The target was Pin1 from the Pentapetalae group of flowering plants, a peptidyl-prolyl cis-trans isomerase. The site, addressed here by a nanobody (VHH), consisted mainly of helices and their neighbouring loops.

Target sequence: MASRDQVKASHILIKHQGSRRKASWKDPEGKIILTTTREAAVEQLKSIREDIVSGKANFEEVATRVSDCSSAKRGGDLGSFGRGQMQKPFEEATYALKVGDISDIVDTDSGVHIIKRTA

Starting nanobody: EVQLVESGGGLVQPGRSLTLSCAASGFSIKYFLMGWYRQAPGKQRELVAAIILTSTQYADSVKGRFTISRDNAKNSIYLQMNSLRPEDTALYYCARTHPFDGDGESLVWGQGTQVTVSS

The predicted pose of the binder on its target:
């Protein structure tokens, strides 16, 4: 049942030493995550965002390779969601975006994100 | 066609240094998990070092002595090997890990470059 308050988004998640779960599909023992500081993860995402915004890289292709979320296999696609369904910083950042826009760095318990609103 | 070509191996005395290089063709390394593995005669291939973006991991046996790095402009990764020991003697392989293959191991290997540390 579609809601007019729904949004659709993709994201790239970089986990780090402070992430609640220090493992992912591509790093199941956390060997890379445990060596990544929060500050390094933020710097990695800033560089990724700059490449995407400038047209040097494609959001979905980068997500497939580097995101610590299982949505990586769908190019970062999280599908549609409404209010109350995602962590609050993630939700607030997504609803503030125009369709097609990419967020600044968003910090959640999972790690650091950039978010692309797709609907 | 995707290829990885290692170079820089050789015969060196204990305590000396070597730099291995791996040139990639057929893809851009920038957003891939790349790594160095080694195989001593009669032993299983083992991970030496890996890098994705700016995040690295190392085998315990090489921490503090070896450094993995990459140069996106040359589409290459490197392994700086300092304070070499006879037990570092092995055939060294460059590898690319494919994010969706499920085991976290490399899909693409180079041919290897021999490192021999002998007094």
């Amino acid at each position: 049942m579609a809601s007019r308050d729904q949004v659709k988004a993709s994201h790239i998640l970089i986990k780090h030493q402070g992430s609640r779960r220090k493992a992912s599909w591509k790093d199941p023992e956390g060997k890379i995550i445990l060596t990544t500081t929060r500050e390094a993860a933020v710097e990695q995402l800033k560089s990724i965002r700059e490449d995407i915004v400038s047209g040097k890289a494609n959001f979905e292709e980068v997500a497939t390779r580097v995101s610590d979320c299982s949505s990586a296999k769908r190019g970062g696609d999280l599908g549609s969601f409404g209010r109350g369904q995602m962590q609050k910083p993630f939700e607030e950042a997504t609803y503030a975006l125009k369709v097609g826009d990419i967020s600044d760095i968003v910090d959640t318990d999972s790690g650091v994100h950039i978010i692309k609103r797709t609907a | 066609e995707v290829q990885l070509v290692e170079s820089g191996g050789g015969l060196v005395q204990p305590g000396r240094s070597l730099t291995l290089s791996c040139a990639a063709s057929g893809f851009s390394i920038k957003y891939f998990l790349m790594g160095w593995y080694r195989q001593a005669p009669g032993k299983q291939r083992e991970l030496v070092a890996a890098i994705i973006l700016t995040s690295t991991q190392y085998a315990d046996s090489v921490k503090g002595r070896f450094t993995i790095s990459r140069d996106n402009a040359k589409n290459s990764i490197y392994l700086q090997m300092n304070s070499l020991r006879p037990e570092d003697t092995a055939l060294y392989y460059c590898a690319r890990t494919h994010p969706f293959d499920g085991d976290g191991e490399s899909l693409v290997w180079g041919q290897g470059t021999q490192v021999t540390v002998s007094s």

All structures and effects on binding were computed, and none came from experiment. Residues were numbered sequentially along each chain, without an antibody numbering scheme.

In the starting model, the binder's CDR1 placed Lys30 and Tyr31 against target Asp51, with Tyr31 also resting on a hydrophobic patch of target Ile48, Val62 and Val66. CDR2 shared that patch and formed hydrogen bonds to target Thr35, Thr36 and Gln44, while CDR3 lay near target Trp25 and Lys73. Each candidate was built from, and compared with, the best design up to that point, called the parent sequence.

With alanine in place of Gln57, aspartate in place of Phe100 and phenylalanine in place of Glu105, the first candidate's predicted affinity rose sharply. In CDR2, Ala57 kept the glutamine's contacts with target Lys31 and Ile32. In CDR3, position 100 gave up its packing against target Thr64, Ala72 and Lys73, whereas the previously unengaged position 105 settled onto target Trp25, Lys26 and Pro28, a loop surface suited to an aromatic ring. Binder Leu33 also reached target Lys26 and Ile32, and binder Tyr31 reached the target's Ala57. This comparison could not apportion the credit, and all three substitutions were carried forward.

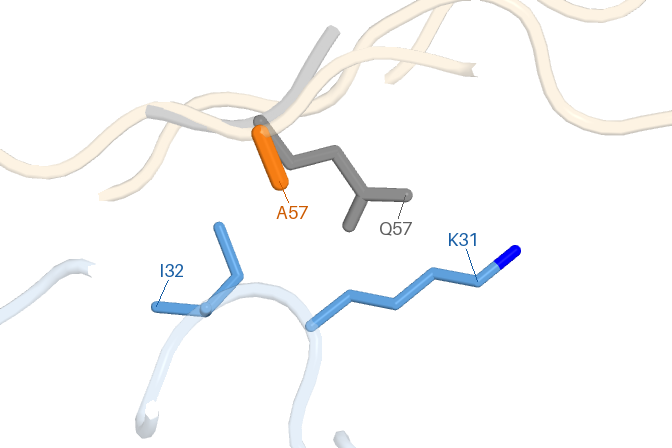
Alanine in place of Gln57 beside target Lys31 and Ile32, with the old side chain gray, the new one orange and target residues blue. Each close-up shows one of several predicted models, with close polar atoms joined by dashes; only those that persist from model to model count as bonds in the text.

Tryptophan in place of Pro99 appeared highly detrimental to modelled binding. The CDR3 proline had rested against target Trp25 and Thr64, and the candidate could not be placed reliably on the target. The bulky indole may not have fitted, or the loop may have needed proline's rigidity.

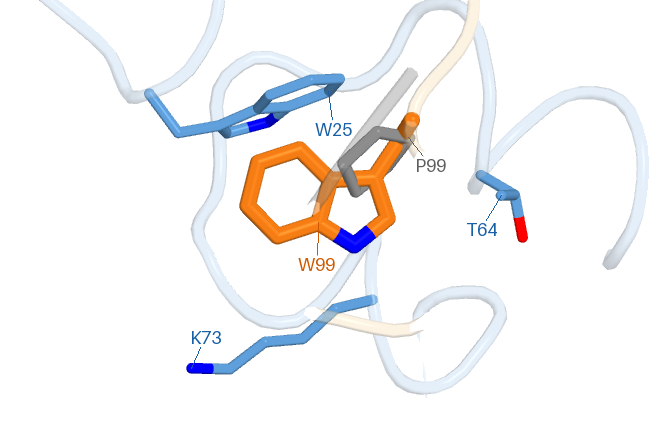
Tryptophan in place of Pro99, with target Trp25, Thr64 and Lys73.

Given aspartate in place of Tyr31, tyrosine in place of Phe32 and tryptophan in place of Asp103, affinity was expected to decrease steeply. In CDR1, Tyr31 had hydrogen-bonded to target Asp51 and covered target Ala57, Val62, Arg65 and Val66, while Phe32 leaned on the same arginine. Asp103 in CDR3 had only grazed target Trp25 and Lys73. No dependable binding arrangement emerged. A carboxylate beside target Asp51 and a hydrophobic patch was a plausible cause, though it was not tested alone.

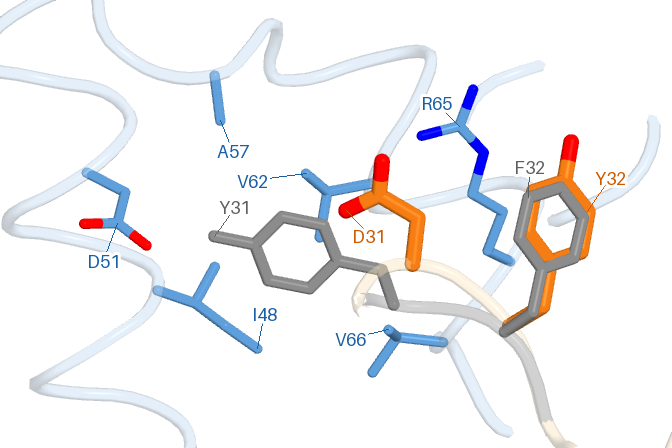
Aspartate in place of Tyr31 and tyrosine in place of Phe32, overlaid on the earlier pose with target Ile48, Asp51, Val62, Arg65 and Val66.

Benchmarked against the parent sequence, the candidate with threonine in place of Asp100 ranked higher for predicted binding. The aspartate had made no lasting contact, whereas threonine brushed target Lys73, and binder Asp101 gained a backbone hydrogen bond to that lysine. A neutral, branched residue may have positioned this part of CDR3 better. The candidate became the parent sequence.

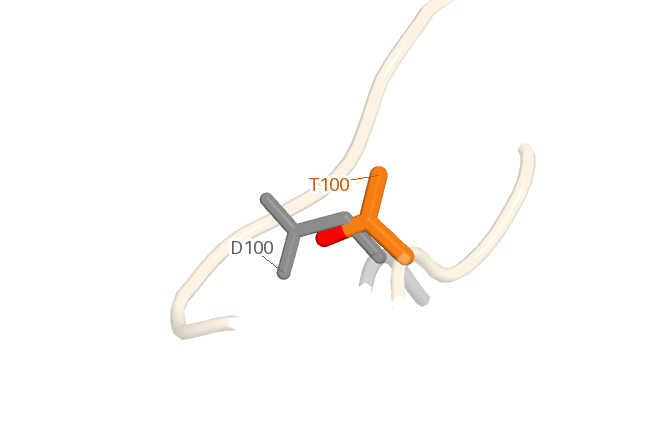
Threonine in place of Asp100, with no target residue near enough to draw.

A candidate with tyrosine in place of Phe32, glutamate in place of Gly104 and glycine in place of Phe105 was predicted to associate far less readily than the parent sequence. Tyr32 stayed against target Arg65 and added a hydrogen bond to it. However, position 104 lost its faint contact with target Trp25, and position 105 released target Trp25, Lys26 and Pro28. Binder Pro99 and Thr100 picked up contacts on that loop, while binder Leu33 lost target Lys26 and the backbone bond to target Lys73 disappeared. The gains apparently could not offset the losses.

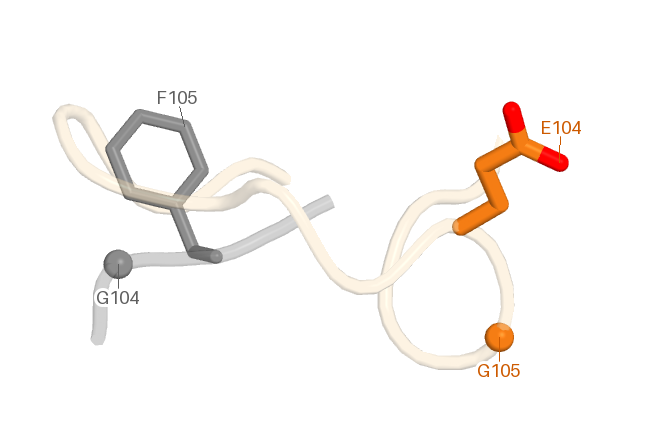
Glycine in place of Phe105 and glutamate in place of Gly104, with the old binder overlaid on the new pose.

With glycine in place of Phe105 alone, computed affinity fell. Packing against target Trp25, Lys26 and Pro28 again vanished, as did the contact of binder Leu33 with target Lys26 and the bond from binder Asp101 to target Lys73. This isolated a contribution from Phe105, whose ring probably both covered the target loop and steadied CDR3.

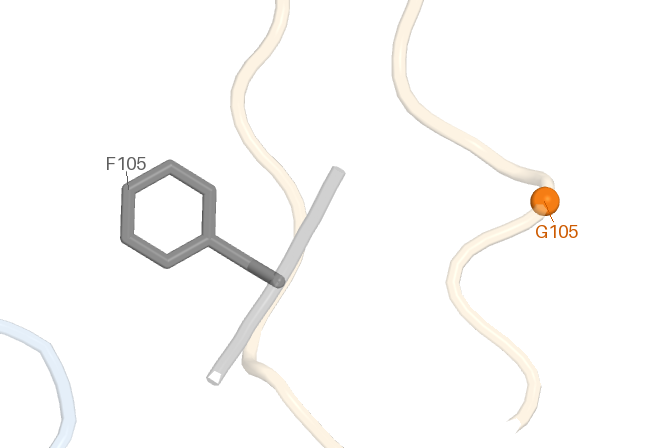
Glycine in place of Phe105, with the old binder overlaid on the new pose.

Phenylalanine in place of Leu33 appeared very harmful to predicted binding. This CDR1 position still met target Lys26 and Ile32, and binder Ser55 gained contact with that isoleucine, but binder Asp101 lost its bond to target Lys73. These small changes did not explain so large a drop, although the larger ring may have crowded its neighbours.

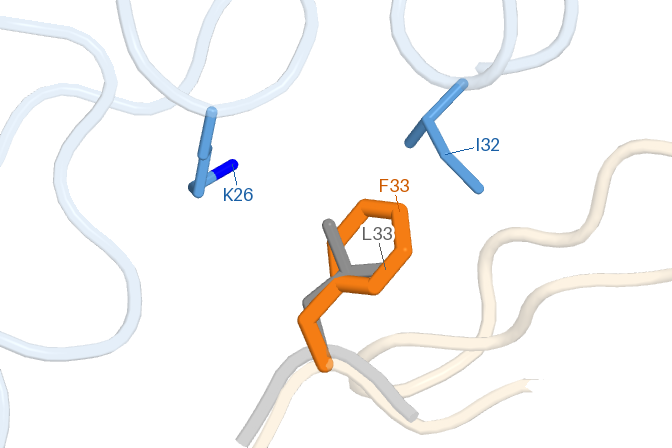
Phenylalanine in place of Leu33, with target Lys26 and Ile32.

In the case of glutamine in place of Leu33, affinity was expected to decrease greatly. The polar amide only skimmed target Lys26 and Ile32, where leucine had packed. Binder Tyr31, Ile52 and Phe105 also lost contact with target Ala57, Lys26 and Trp25, respectively. Together with the phenylalanine result, this suggested that the position needed both leucine's shape and its hydrophobicity.

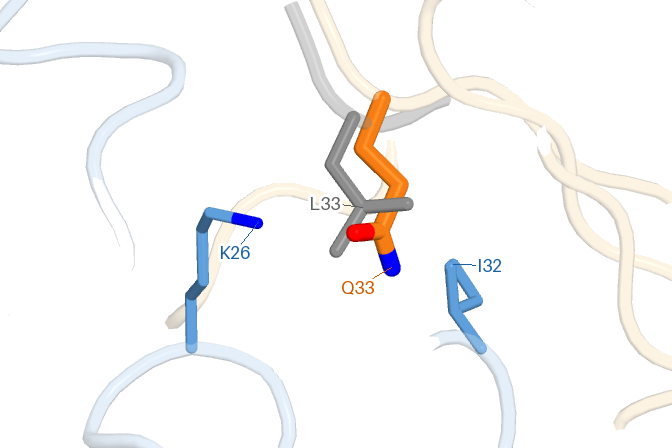
Glutamine in place of Leu33, with target Lys26 and Ile32.

Set against the parent sequence, the candidate with phenylalanine in place of Tyr31 ranked lower for modelled binding. The ring still covered target Ile48, Ala57, Val62, Arg65 and Val66, but without the hydroxyl it could not hydrogen-bond to target Asp51. That bond most likely accounted for the difference.

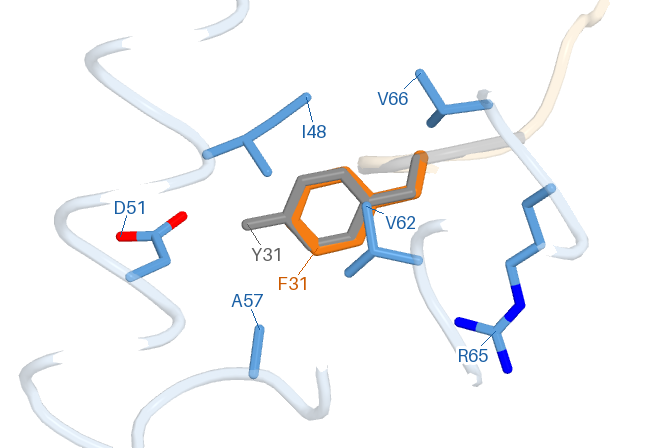
Phenylalanine in place of Tyr31, with target Ile48, Asp51, Ala57, Val62, Arg65 and Val66.

The candidate with glutamate in place of Asp101 was predicted to associate more readily than the parent sequence. Both residues made the same backbone hydrogen bond from CDR3 to target Lys73, so the contacts left the gain unexplained. The longer side chain may have held its charge in a better position. Glu101 was carried forward.

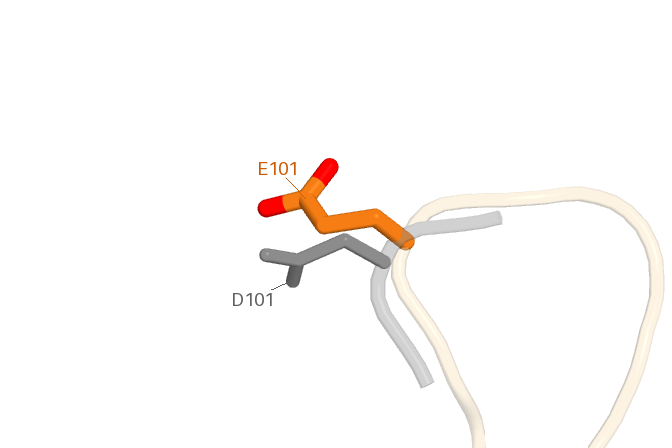
Glutamate in place of Asp101, with no target residue near enough to draw.

With aspartate back in place of Thr100, predicted affinity fell. Either residue touched target Lys73 only lightly, and binder Gly102 even gained a backbone hydrogen bond to it. The contacts did not account for the decline, but it agreed with the earlier preference for threonine: a nearby lysine was no guarantee that an acid would help.

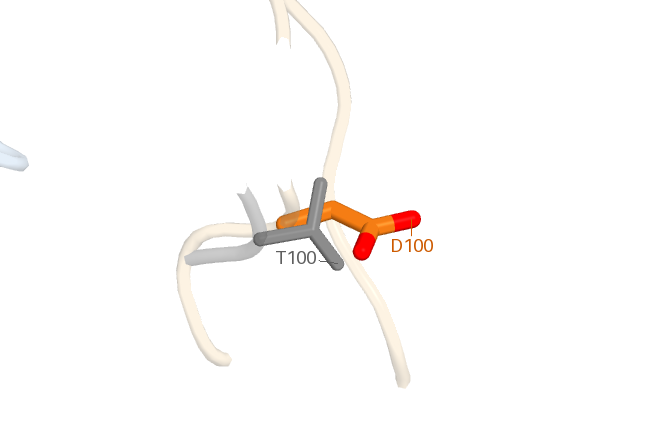
Aspartate in place of Thr100, with no target residue near enough to draw.

Isoleucine in place of Tyr31 appeared severely detrimental to computed binding. It kept neither the hydrogen bond to target Asp51 nor any stable contact with the adjoining hydrophobic patch, and the nanobody shifted on the target. Hydrophobicity alone seemed insufficient without the reach and flat face of an aromatic ring.

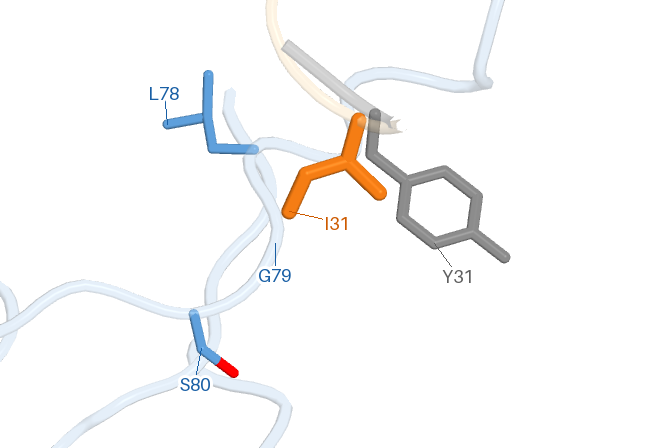
Isoleucine in place of Tyr31, with the old binder overlaid on the new pose near target Leu78, Gly79 and Ser80.

When tyrosine in place of Phe32, glutamate in place of Gly104 and glycine in place of Phe105 were tried again, now alongside Glu101, affinity was expected to decrease. Binder Tyr32 and His98 both gained hydrogen bonds to target Arg65, but positions 104 and 105 lost touch with the target's Trp25 loop. Binder Leu33 also left target Lys26 and Ile32, and binder Tyr31 left target Ile48. Added polar contacts again seemed a poor exchange for packing.

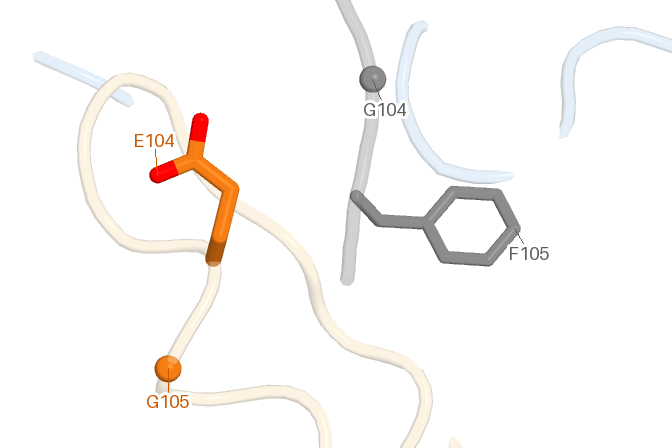
Glycine in place of Phe105 and glutamate in place of Gly104, with the old binder superimposed on the new pose.

Compared with the parent sequence, the candidate with phenylalanine in place of Pro99 ranked lower for predicted binding. The position traded target Trp25 and Thr64 for target Asp27, Lys31 and Ile32. Meanwhile, binder Phe105 lost target Lys26 and Pro28, and binder Leu33 lost the same lysine. As with tryptophan, a large ring here probably disturbed the arrangement of CDR3.

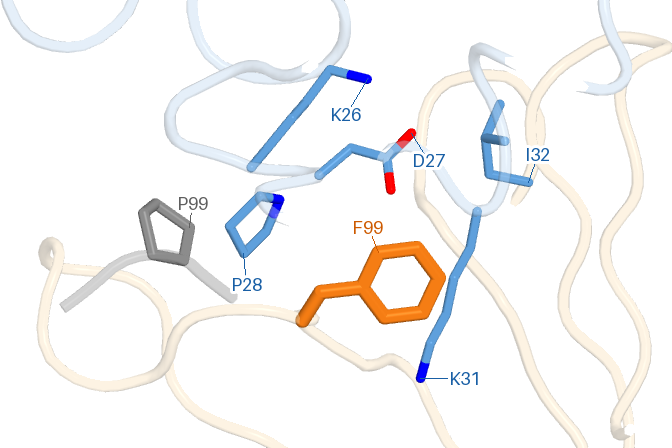
Phenylalanine in place of Pro99, with the old binder overlaid on the new pose near target Lys26, Asp27, Pro28, Lys31 and Ile32.

The candidate with aspartate in place of His98 was modelled as associating more readily than the parent sequence. This CDR3 position only grazed target Trp25 before and after, so direct contacts offered no explanation. The negative charge may have complemented the site's lysines and arginine from a distance. Asp98 joined the parent sequence.

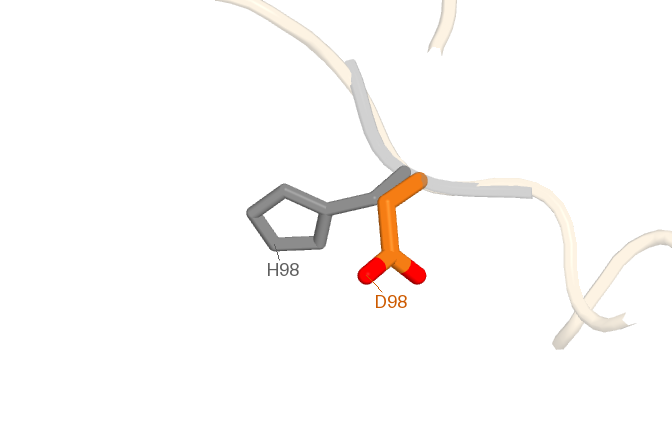
Aspartate in place of His98, with no target residue near enough to draw.

With serine in place of Gly102, predicted affinity stayed about where it was. Both residues made only glancing contact with target Lys73, and binder Tyr31 lost target Ile48 at no evident cost. This edge of CDR3 seemed to have room for a small side chain but no use for it, and glycine was retained.

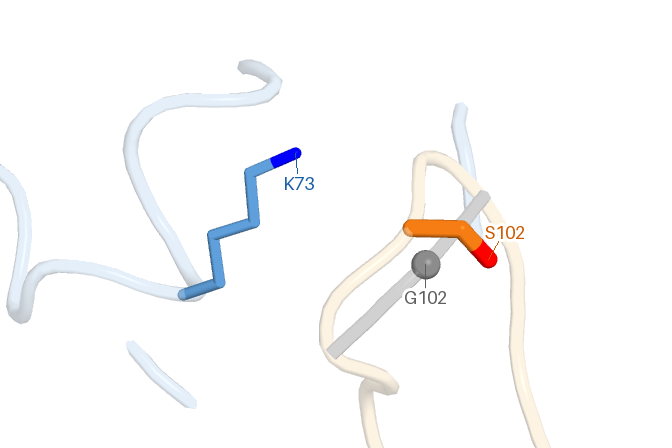
Serine in place of Gly102, with target Lys73.

The best design overall differed from the start by Ala57, Asp98, Thr100, Glu101 and Phe105. It ranked far higher for predicted binding, and its interface was modelled with confidence.

Final nanobody: EVQLVESGGGLVQPGRSLTLSCAASGFSIKYFLMGWYRQAPGKQRELVAAIILTSTAYADSVKGRFTISRDNAKNSIYLQMNSLRPEDTALYYCARTDPTEGDGFSLVWGQGTQVTVSS

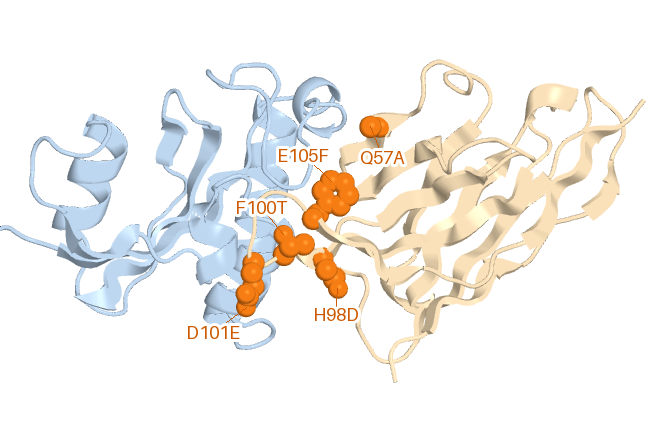
The whole final complex, with the target pale blue, the binder pale orange and side chains that differ from the start as orange spheres.

Taken together, the predictions favored a binder that held both the target's helical patch and its Trp25 loop. On the binder, this meant tyrosine at 31, with its ring on the patch and its hydroxyl on target Asp51, leucine at 33 against target Lys26, proline at 99 against target Trp25, and phenylalanine at 105 across the loop. The salt bridge from binder Lys30 to target Asp51 and the packing and hydrogen bonds of CDR2 residues 52 to 56 also carried the modelled interface, although those positions were never varied. Binder Phe32 and Ala57 supplied further packing but were never assessed alone.

At the margin of CDR3, the predictions preferred aspartate at 98, threonine over aspartate at 100, and glutamate at 101. They disfavored removing the hydroxyl or ring at 31, a bulkier or polar residue at 33, large aromatics at 99 and loss of the ring at 105, even when new hydrogen bonds formed elsewhere.